# A nanobody on a loop-rich face of a sugar dehydrogenase domain

An exposed arginine stands out on this target, with a lysine two residues along the same loop. Together they give a positively charged patch ringed by aromatic, nonpolar and polar neighbors. The target is a glucose/sorbosone dehydrogenase domain-containing protein from Pseudomonadota, and the binder is a nanobody of 120 residues.

Target sequence: MTTATDSKQTISDLNNLIEIDVATGATREFASGLRNPVGLDWEPGTGALWAVVNERDELGSDLVPDYLTSVRRGAFYGWPYSYYGQHVDTRVSRQKPELVARAVSPDFALGAHVAPLGLAFNNSTVAGFAEGAFVGLHGSWNRRPLNGYEVVFVPFTDGRPSGPIRVVLSGFVDAEGNARGRPVGVSLDGRGGLLVADDVGNSVWRVTTAHNLADSVPIMAEEQLNE

Starting binder sequence: QVQLQESGGGSVQAGGSLRLSCVASGSIFRIIEMDWYRQAPGKQRELVAGIFGIVNIDYGDFVKGRFTISRDNAKNTVYLQMDSLKPEDTAVYYCAALAMISINDVKDYWGHGTQVTVSS

A model of the two together, with the target as the first chain:
């Protein structure tokens, strides 16, 4: 979130992040080589911009990791020529070895095909979760077993990832392997809860502690009933 | 489904200038990179200049400040301004693009080329 004196904002533009001066409409490239950055947020301790990024398909069930990374002005993250830093994608016919040599490795692998769409840093308001980031994992369609379909927490220490993923909200895939929901966006509600948008379930969930979906009541369904 | 059309080639005396244009058309989701390559008879195709994204520009070593690449994203057009031309710049100049057809599908496209002839 920008201050009243800062007219610049950063947004996703499919394969890069661009900086827009909202007063003038002027644009400039902030970062490049990001294959489909979706969730963006500012890490509260350092002020650094972070993104969750959906990587390319068709390199097998274990490649390429979708990731969470800090984003530096002017940095290049490899797409389409390389993945997860400097791992060359040999399927690209025209190669750019000098550009790939400058590719930045992402900070944290979320896993292949998990499809991270939502990102929100915990600002000490959601009990049970310390410094770190909530990530909405929309989930795979192109692997077995299905991957993602959860909201997870990435713990941070001193503004950097510091431990393994912890599950926050689960139960979106039933025992038969069918999706009954898929997380999209996540946001803090300012009252100790995490809001989770669910496009397949057509619902919004409110989470205060780690839960399976069966133990939660969707906010959108309650709102429709009280209309 | 993407087509690249070069124009602006021709004959010029040494020391002269030419401006090449390349227009991309067809079913394009996003153009990632647009480049100029050249190929002289009996030689391998070599990069002249390329633009990746908005700001990343590469030039072949032989250019030595004589050529300038630019693009007009609104028109899906890339330009090559060639100044101080030398006879060794004589070649067929090709436009090339890496383009997204969809979020998951990146393809490489080449134009038919335009002849540049520099006489001494």
């Amino acid at each position: 979130m920008t201050t009243a004196t800062d007219s610049k904002q950063t947004i996703s533009d499919l394969n890069n992040l661009i900086e827009i001066d909202v007063a003038t409409g002027a644009t400039r490239e902030f970062a490049s080589g990001l294959r489909n950055p979706v969730g963006l947020d500012w890490e509260p301790g350092t002020g650094a911009l972070w993104a969750v990024v959906n990587e390319r398909d068709e390199l097998g069930s274990d490649l390429v990791p979708d990731y969470l990374t800090s984003v530096r002005r002017g940095a290049f993250y490899g797409w389409p020529y390389s993945y997860y830093g400097q791992h060359v994608d040999t399927r690209v016919s025209r190669q750019k070895p000098e550009l790939v040599a400058r590719a930045v490795s992402p900070d944290f692998a979320l896993g292949a095909h998990v499809a991270p769409l939502g990102l929100a840093f915990n600002n000490s308001t959601v009990a049970g979760f310390a410094e770190g980031a909530f990530v909405g994992l929309h989930g795979s369609w192109n692997r077995r077993p299905l991957n993602g379909y959860e909201v997870v927490f990435v713990p941070f220490t001193d503004g950097r990832p510091s431990g393994p993923i912890r599950v926050v909200l689960s139960g979106f895939v039933d025992a038969e392997g069918n999706a009954r929901g898929r997380p999209v966006g996540v946001s803090l509600d300012g009252r100790g809860g995490l809001l989770v948008a669910d496009d397949v379930g057509n619902s919004v969930w409110r989470v205060t502690t780690a839960h399976n979906l069966a133990d939660s009541v969707p906010i959108m369904a309650e709102e429709q009933l009280n209309e | 489904q993407v087509q690249l059309q070069e124009s602006g080639g021709g004959s010029v005396q040494a020391g002269g200038s030419l401006r090449l244009s390349c227009v991309a058309s067809g079913s394009i989701f996003r153009i990632i990179e647009m480049d100029w390559y050249r190929q002289a008879p009996g030689k391998q195709r070599e990069l002249v200049a390329g633009i990746f994204g908005i700001v990343n520009i590469d030039y072949g070593d032989f250019v030595k400040g004589r050529f300038t690449i630019s693009r007009d994203n609104a028109k899906n057009t890339v330009y090559l301004q060639m100044d101080s031309l030398k006879p060794e710049d004589t070649a067929v100049y090709y436009c090339a693009a890496l383009a997204m057809i969809s979020i998951n599908d990146v393809k490489d496209y080449w134009g038919h080329g335009t002849q540049v002839t520099v006489s001494s």

That arginine is target R94, and the lysine is K96. In the starting model, binder residues E33, D35 and D108 face this patch, while F52 lies over target F76, P80, Y81 and L99. Every structure and every verdict below comes from a model's calculation, not from an assay, so real binding remains unknown. Residues are numbered sequentially along each chain. The parent sequence is the best design so far, and each round is judged against it.

## The charged patch and the loops around it

Problem: What happens when CDR1 of the binder takes F29L, I32K and D35F together?

Solution: The trio is predicted to weaken binding sharply, so the parent sequence stays. In the parent, F29 touches target L14, I32 rests on W79 and P80, and D35 forms salt bridges with R94 and K96. The variant's pose is too uncertain to show new contacts. One likely factor is charge, since D35F removes an acid facing two basic residues, but the three swaps cannot be separated.

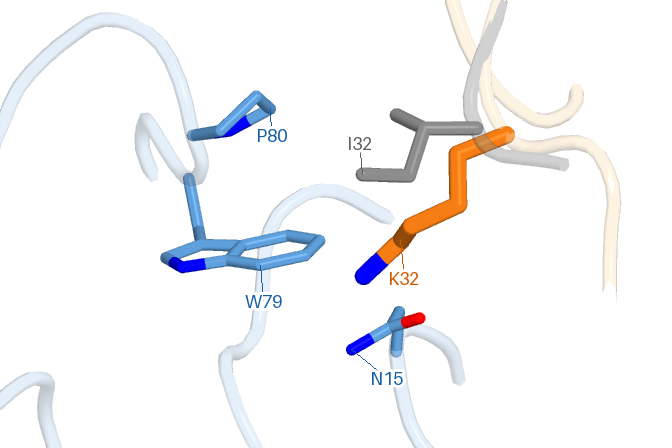
Close-up of I32K laid onto the earlier design's pose, with the old side chain gray, the new one orange, and target residues N15, W79 and P80 blue. Here and below, any dashes link polar atoms that lie close in one sampled model; the text goes by what most predictions agree on, which may be fewer bonds.

Problem: In CDR3, can the binder carry N104Q and D108A?

Solution: This pair is also predicted to weaken binding by a large margin, and it is dropped. N104 hydrogen-bonds to target R35; D108 hydrogen-bonds to S93 and forms a salt bridge with R94. No reliable pose shows what replaces them. Alanine has no charge to offer R94, which probably matters, though N104Q may contribute too.

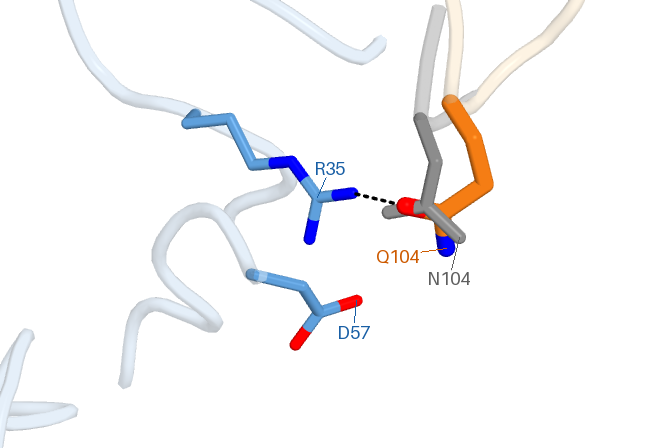
Close-up of N104Q, with target residues R35 and D57.

Problem: How does the parent sequence respond to D35E in CDR1, F52W in CDR2 and N104Y in CDR3?

Solution: Binding is predicted to weaken greatly, and the parent sequence is kept. D35 pairs with R94 and K96, F52 covers F76, P80, Y81 and L99, and N104 bonds to R35. The model gives no trustworthy view of the new contacts. D35E keeps its negative charge, so lost charge cannot be the explanation here; all three new side chains are larger, and crowding is a reasonable guess.

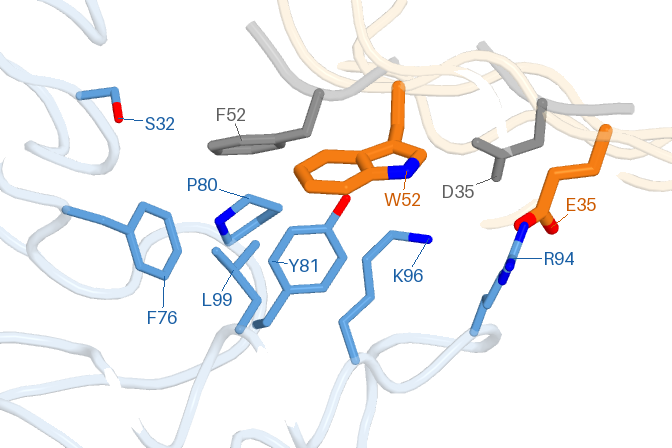
Close-up of F52W and D35E, with target residues S32, F76, P80, Y81, R94, K96 and L99.

Problem: What if G53N in CDR2 joins L98Y and N104Y in CDR3?

Solution: The combination is predicted to weaken binding, plainly but less drastically, and is not carried forward. G53 has only marginal contact with target E29, L98 packs against Y81, and N104 bonds to R35. The new pose is again too unsure to read. Each swap adds bulk, which may fit poorly, but no single one can be blamed.

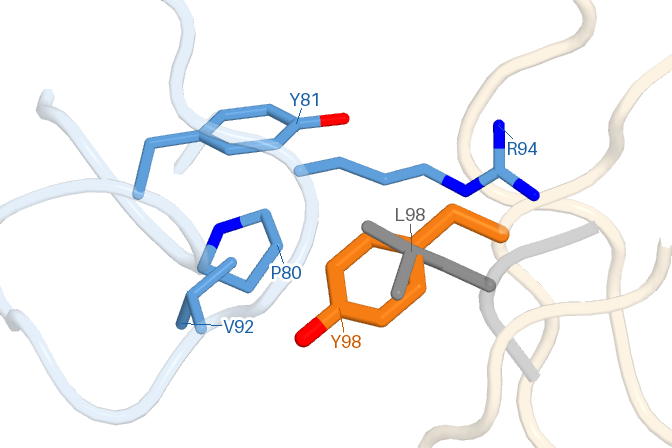
Close-up of L98Y, with target residues P80, Y81, V92 and R94.

Problem: Do A97P and D108N suit the CDR3 stretch beside R94?

Solution: They are predicted to weaken binding severely, so the parent sequence stands. A97 makes a hydrogen bond to R94 through its own backbone, and D108 reaches S93 and R94. Their replacements have no dependable modelled contacts. Asparagine is close to aspartate in size but neutral, so a lost charge is a plausible cause, with A97P a possible partner in the damage.

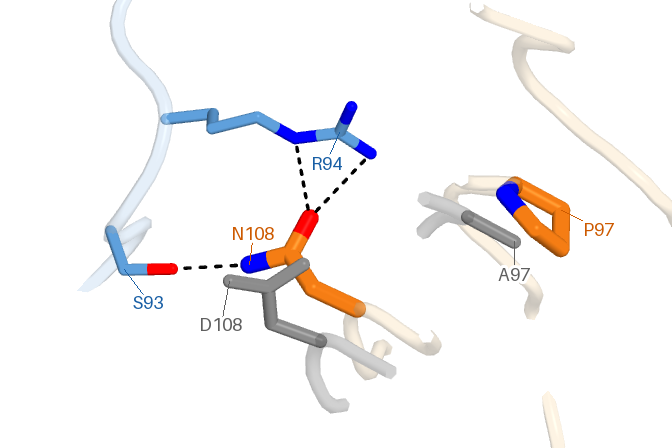
Close-up of D108N and A97P, with target residues S93 and R94.

## CDR2 at E29 and the loop edge at N15

Problem: What do F52V and V55S in CDR2 do alongside I103L in CDR3?

Solution: This set is predicted to strengthen binding and becomes the parent sequence. V52 keeps contact with target Y81 and L99 but gives up F76 and P80. S55 gains a hydrogen bond to E29, which V55 only grazed. L103 loses the backbone hydrogen bond that I103 made to R35. Elsewhere, E33 now packs against K96 and N56 against L99. Serine's polar side chain suits an acidic neighbor better than valine's, a likely but unisolated benefit.

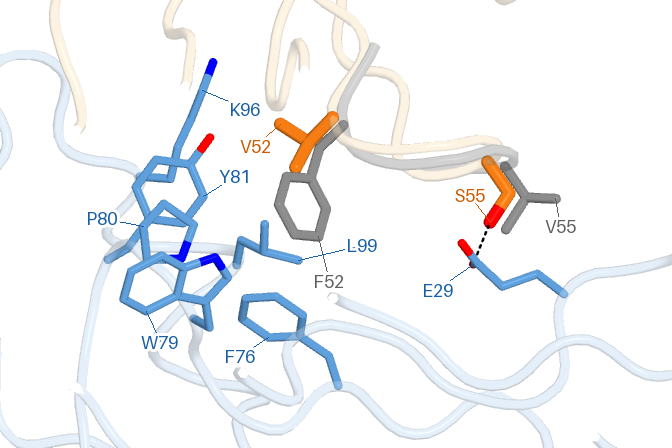
Close-up of F52V and V55S, with target residues E29, F76, W79, P80, Y81, K96 and L99.

Problem: At the loop edge, what follows from R30S in CDR1 with V106L in CDR3?

Solution: Binding is predicted to strengthen again, and both swaps are carried forward. R30 had a salt bridge and a hydrogen bond to target D13 and packed on L14; S30 instead hydrogen-bonds to N15. L106 leans on P80 where V106 met W79. I32 gains N15, while I54 and L103 gain backbone hydrogen bonds to E29 and R35. Against that, E33 loses its contacts with R94 and K96, and D35 its salt bridge with K96. This mixed tally does not explain the gain.

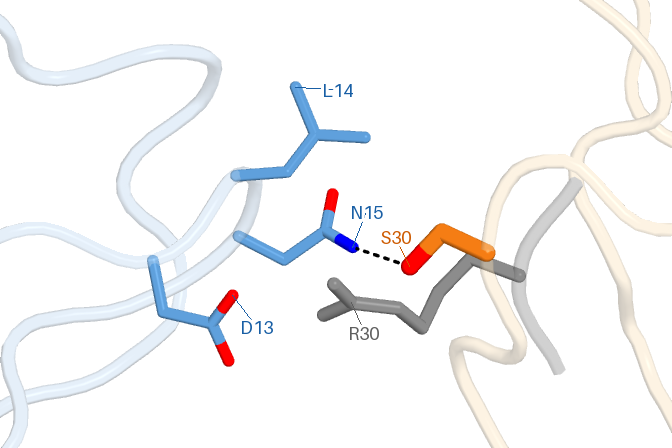
Close-up of R30S, with target residues D13, L14 and N15.

Problem: Can CDR2 take I54V while CDR3 takes A96P and D108M?

Solution: The three are predicted to weaken binding and are set aside. I54 loses both its backbone hydrogen bond to E29 and its packing there, and S55 loses its bond to the same residue. A96 had only a faint contact with R94, and P96 has none. M108 merely brushes S93 and R94, even as E33 regains a salt bridge with R94. Methionine cannot replace aspartate's charge, a probable part of the loss.

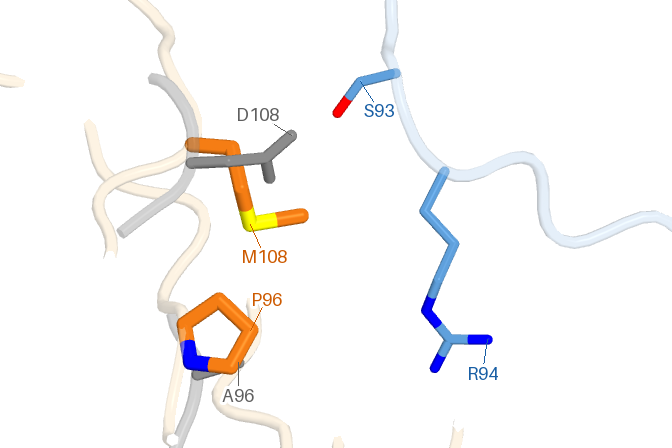
Close-up of D108M and A96P, with target residues S93 and R94.

Problem: How does the interface respond to S30V and D35S in CDR1 plus S55N in CDR2?

Solution: They are predicted to weaken binding heavily, leaving the parent sequence unchanged. V30 packs on N15 but loses serine's hydrogen bond. S35 no longer reaches R94, and N55 no longer bonds to E29. I54 also loses E29, and M100 loses L14. New contacts from E33 to R94, I32 to Y81 and L103 to N36 do not make up for this. Removing the acid at position 35 is a likely contributor.

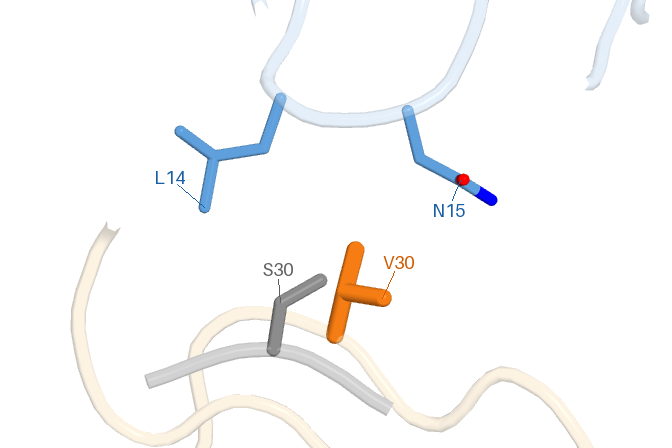
Close-up of S30V, with target residues L14 and N15.

Problem: Around E29, what do I54R and S55T do, with D105S added in CDR3?

Solution: Binding is predicted to hold level, so the parent sequence is retained. R54 keeps the backbone hydrogen bond and packing at E29, and its side chain adds hydrogen bonds to T27. T55 keeps serine's bond to E29 and packs there too. Position 105 touches nothing before or after. Meanwhile, N104 trades its contacts with D57 for a bond to R35, so gains and losses may roughly cancel.

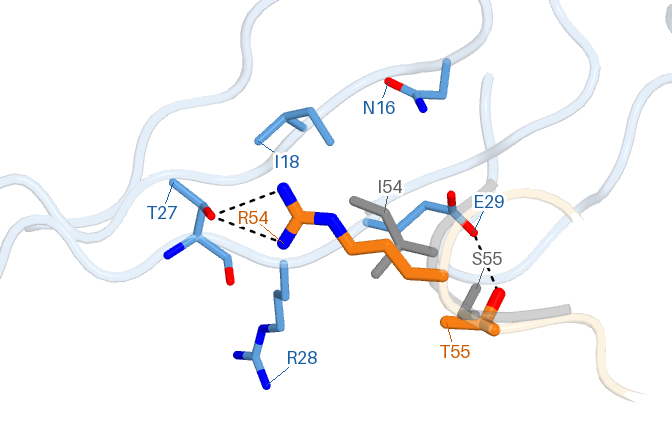
Close-up of I54R and S55T, with target residues N16, I18, T27, R28 and E29.

Problem: What if two polar side chains are trimmed, S30G in CDR1 and N104S in CDR3?

Solution: The pair is predicted to weaken binding and is not adopted. G30 only skims L14 and N15, without the hydrogen bond S30 made to N15. S104 loses the bond and packing N104 had at D57, keeping a weak contact with R35. L106 gains W79, apparently too little to compensate. Both swaps shorten a polar side chain, which plausibly accounts for the loss, in shares unknown.

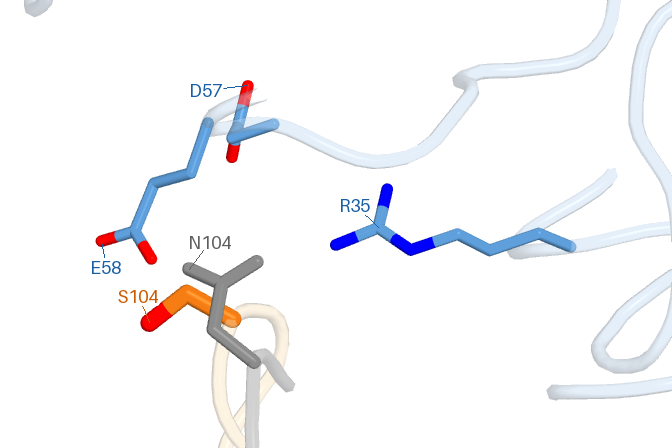
Close-up of N104S, with target residues R35, D57 and E58.

## L14, the charged patch and the CDR2 rim

Problem: How does the parent sequence fare with F29L in CDR1 and I101L and D105K in CDR3?

Solution: This trio is predicted to strengthen binding, and it forms the new parent sequence. L29 still packs on target L14, as F29 did, while positions 101 and 105 contact nothing before or after. The changes appear elsewhere: E33 regains its salt bridge with R94 and packs on K96, D35 regains K96, and L98 loses Y81. The restored pairing of opposite charges may help, but the contacts do not show which swap brings it about.

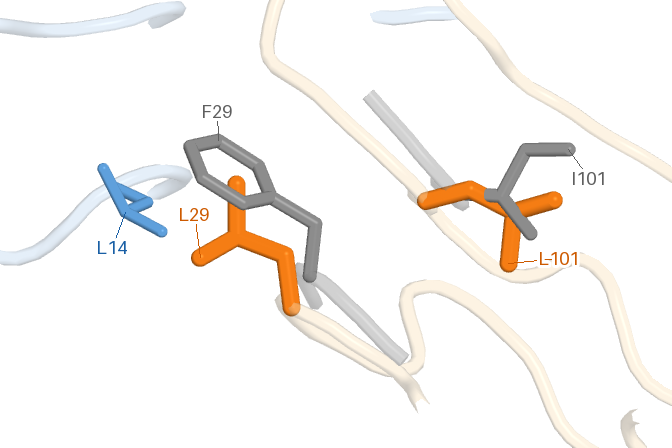
Close-up of F29L and I101L, with target residue L14.

Problem: On the CDR2 rim, can I54G, N56R and D58E work together?

Solution: They are predicted to weaken binding, so the parent sequence remains. G54 keeps the backbone hydrogen bond to E29 but not the packing, and E58 keeps aspartate's salt bridge with K96. N56 had bonded to S32 and R102 and packed on L99; R56 keeps S32 and reaches the backbone of G74 and A75, but sits near R102. Two positive charges side by side probably repel. E33 and D35 also lose contacts with K96.

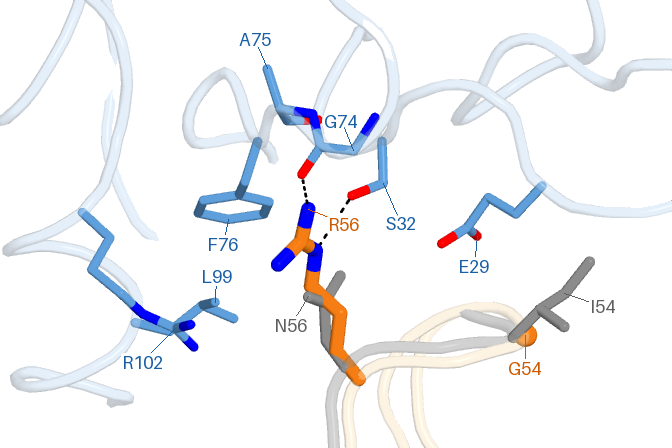
Close-up of N56R and I54G, with target residues E29, S32, G74, A75, F76, L99 and R102.

Problem: Within CDR3, what do A99V, M100L and S102T change?

Solution: Binding is predicted to stay about the same, and the swaps are not carried forward. L100 packs on L14 and W79 just as M100 did, while positions 99 and 102 touch nothing in either model. Y37 exchanges packing on R94 for a hydrogen bond, and L98 regains Y81, but the salt bridges from E33 to R94 and D58 to K96 disappear. Leucine and methionine are both nonpolar, which fits the even result.

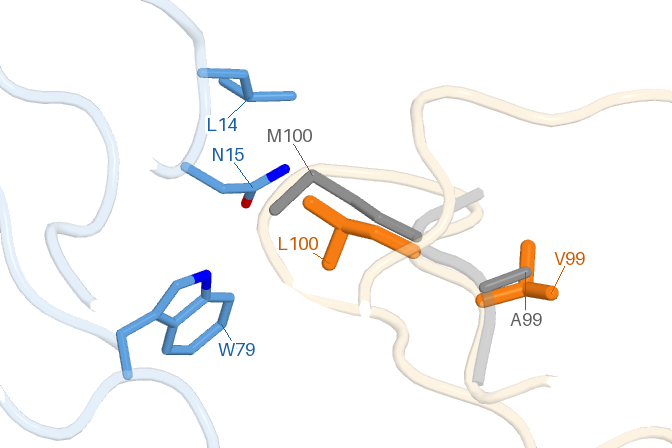
Close-up of M100L and A99V, with target residues L14, N15 and W79.

Problem: What becomes of the charged patch with E33D in CDR1 and L106I and D108Y in CDR3?

Solution: The set is predicted to weaken binding strongly and is rejected. D33 keeps Y81 and K96 but loses E33's salt bridge with R94. I106 holds the same W79 and P80 contacts as L106. Y108 packs on R94 without aspartate's salt bridge or its bond to S93, and A97 loses its backbone bond to R94. Y37 gains a hydrogen bond there. Weaker charge pairing at R94 is the likely problem.

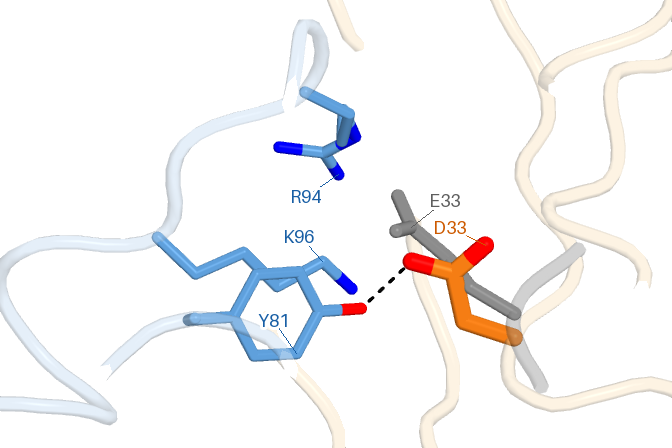
Close-up of E33D, with target residues Y81, R94 and K96.

Problem: How much does the side chain at position 54 matter when I54G comes with only S102T?

Solution: Binding is predicted to be essentially unchanged, so the parent sequence stays. G54 gives up isoleucine's packing on E29 but keeps the backbone hydrogen bond, and position 102 has no contact either way. Since glycine has almost no side chain, the backbone bond seems to be the more useful part of this contact.

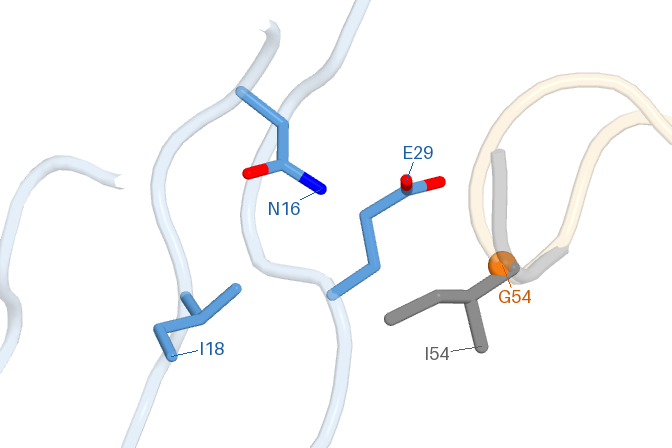
Close-up of I54G, with target residues N16, I18 and E29.

Problem: Can nonpolar contact replace charge through D35F in CDR1, alongside I54V in CDR2 and L98A in CDR3?

Solution: The combination is predicted to weaken binding drastically, and the parent sequence is kept. F35 packs on R94 but loses both salt bridges, to R94 and K96. V54 barely meets E29, S55 loses its backbone bond there, and A98 drops L98's light contacts with P80, Y81, V92 and R94. D58 gains a salt bridge with R94, yet the loss of the acid at position 35 probably costs more.

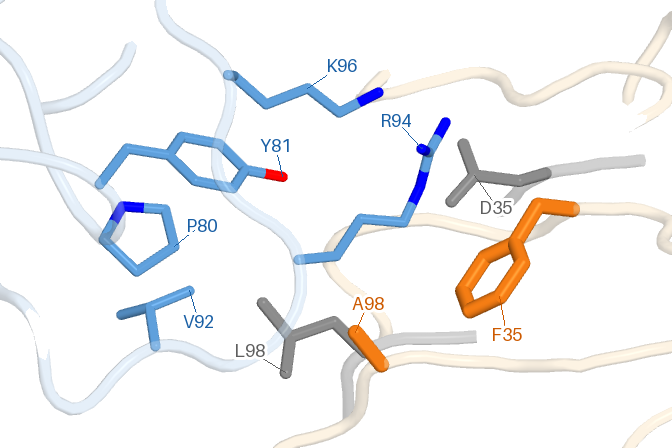
Close-up of D35F and L98A, with target residues P80, Y81, V92, R94 and K96.

The best design is therefore the parent sequence formed with F29L, I101L and D105K. It also carries R30S, F52V, V55S, I103L and V106L, and is predicted to bind far more strongly than the starting design.

Final binder sequence: QVQLQESGGGSVQAGGSLRLSCVASGSILSIIEMDWYRQAPGKQRELVAGIVGISNIDYGDFVKGRFTISRDNAKNTVYLQMDSLKPEDTAVYYCAALAMLSLNKLKDYWGHGTQVTVSS

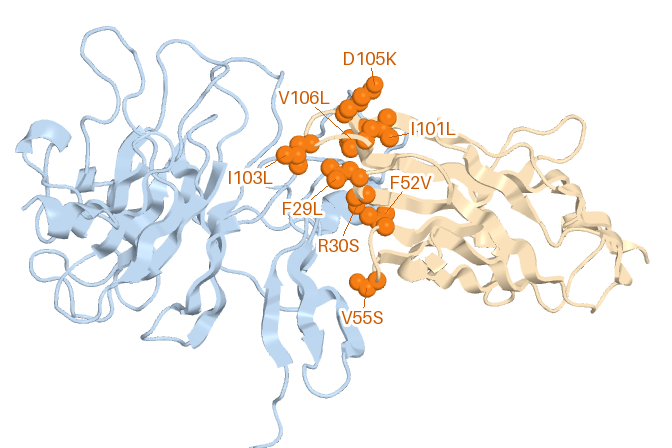
The whole final complex, with the target pale blue, the binder pale orange, and side chains that differ from the start as orange spheres.

## What this target wants from a binder

The predictions favor acids facing R94 and K96. Aspartate at binder positions 35 and 108 looks most valuable: every replacement tried there accompanies a loss, even the still-acidic D35E, though always with other swaps. Glutamate at 33 also appears worth keeping, on thinner evidence.

Near E29, a small hydroxyl side chain at 55 is favored, serine or threonine, while position 54 tolerates isoleucine, arginine or glycine when its backbone bond survives. Asparagine suits 104, where larger and smaller substitutes all coincide with losses, and 56, where arginine risks repulsion from R102. Serine at 30 fits N15.

Nonpolar side chains belong at 29, 32, 52, 100 and 106, against L14, the W79 to Y81 stretch and L99. Leucine serves at 29, valine at 52, and methionine or leucine at 100. The predictions advise against neutralizing the acids, adding bulk at 52 or 104, and placing proline at 96 or 97, although that last caution rests on swaps made in company.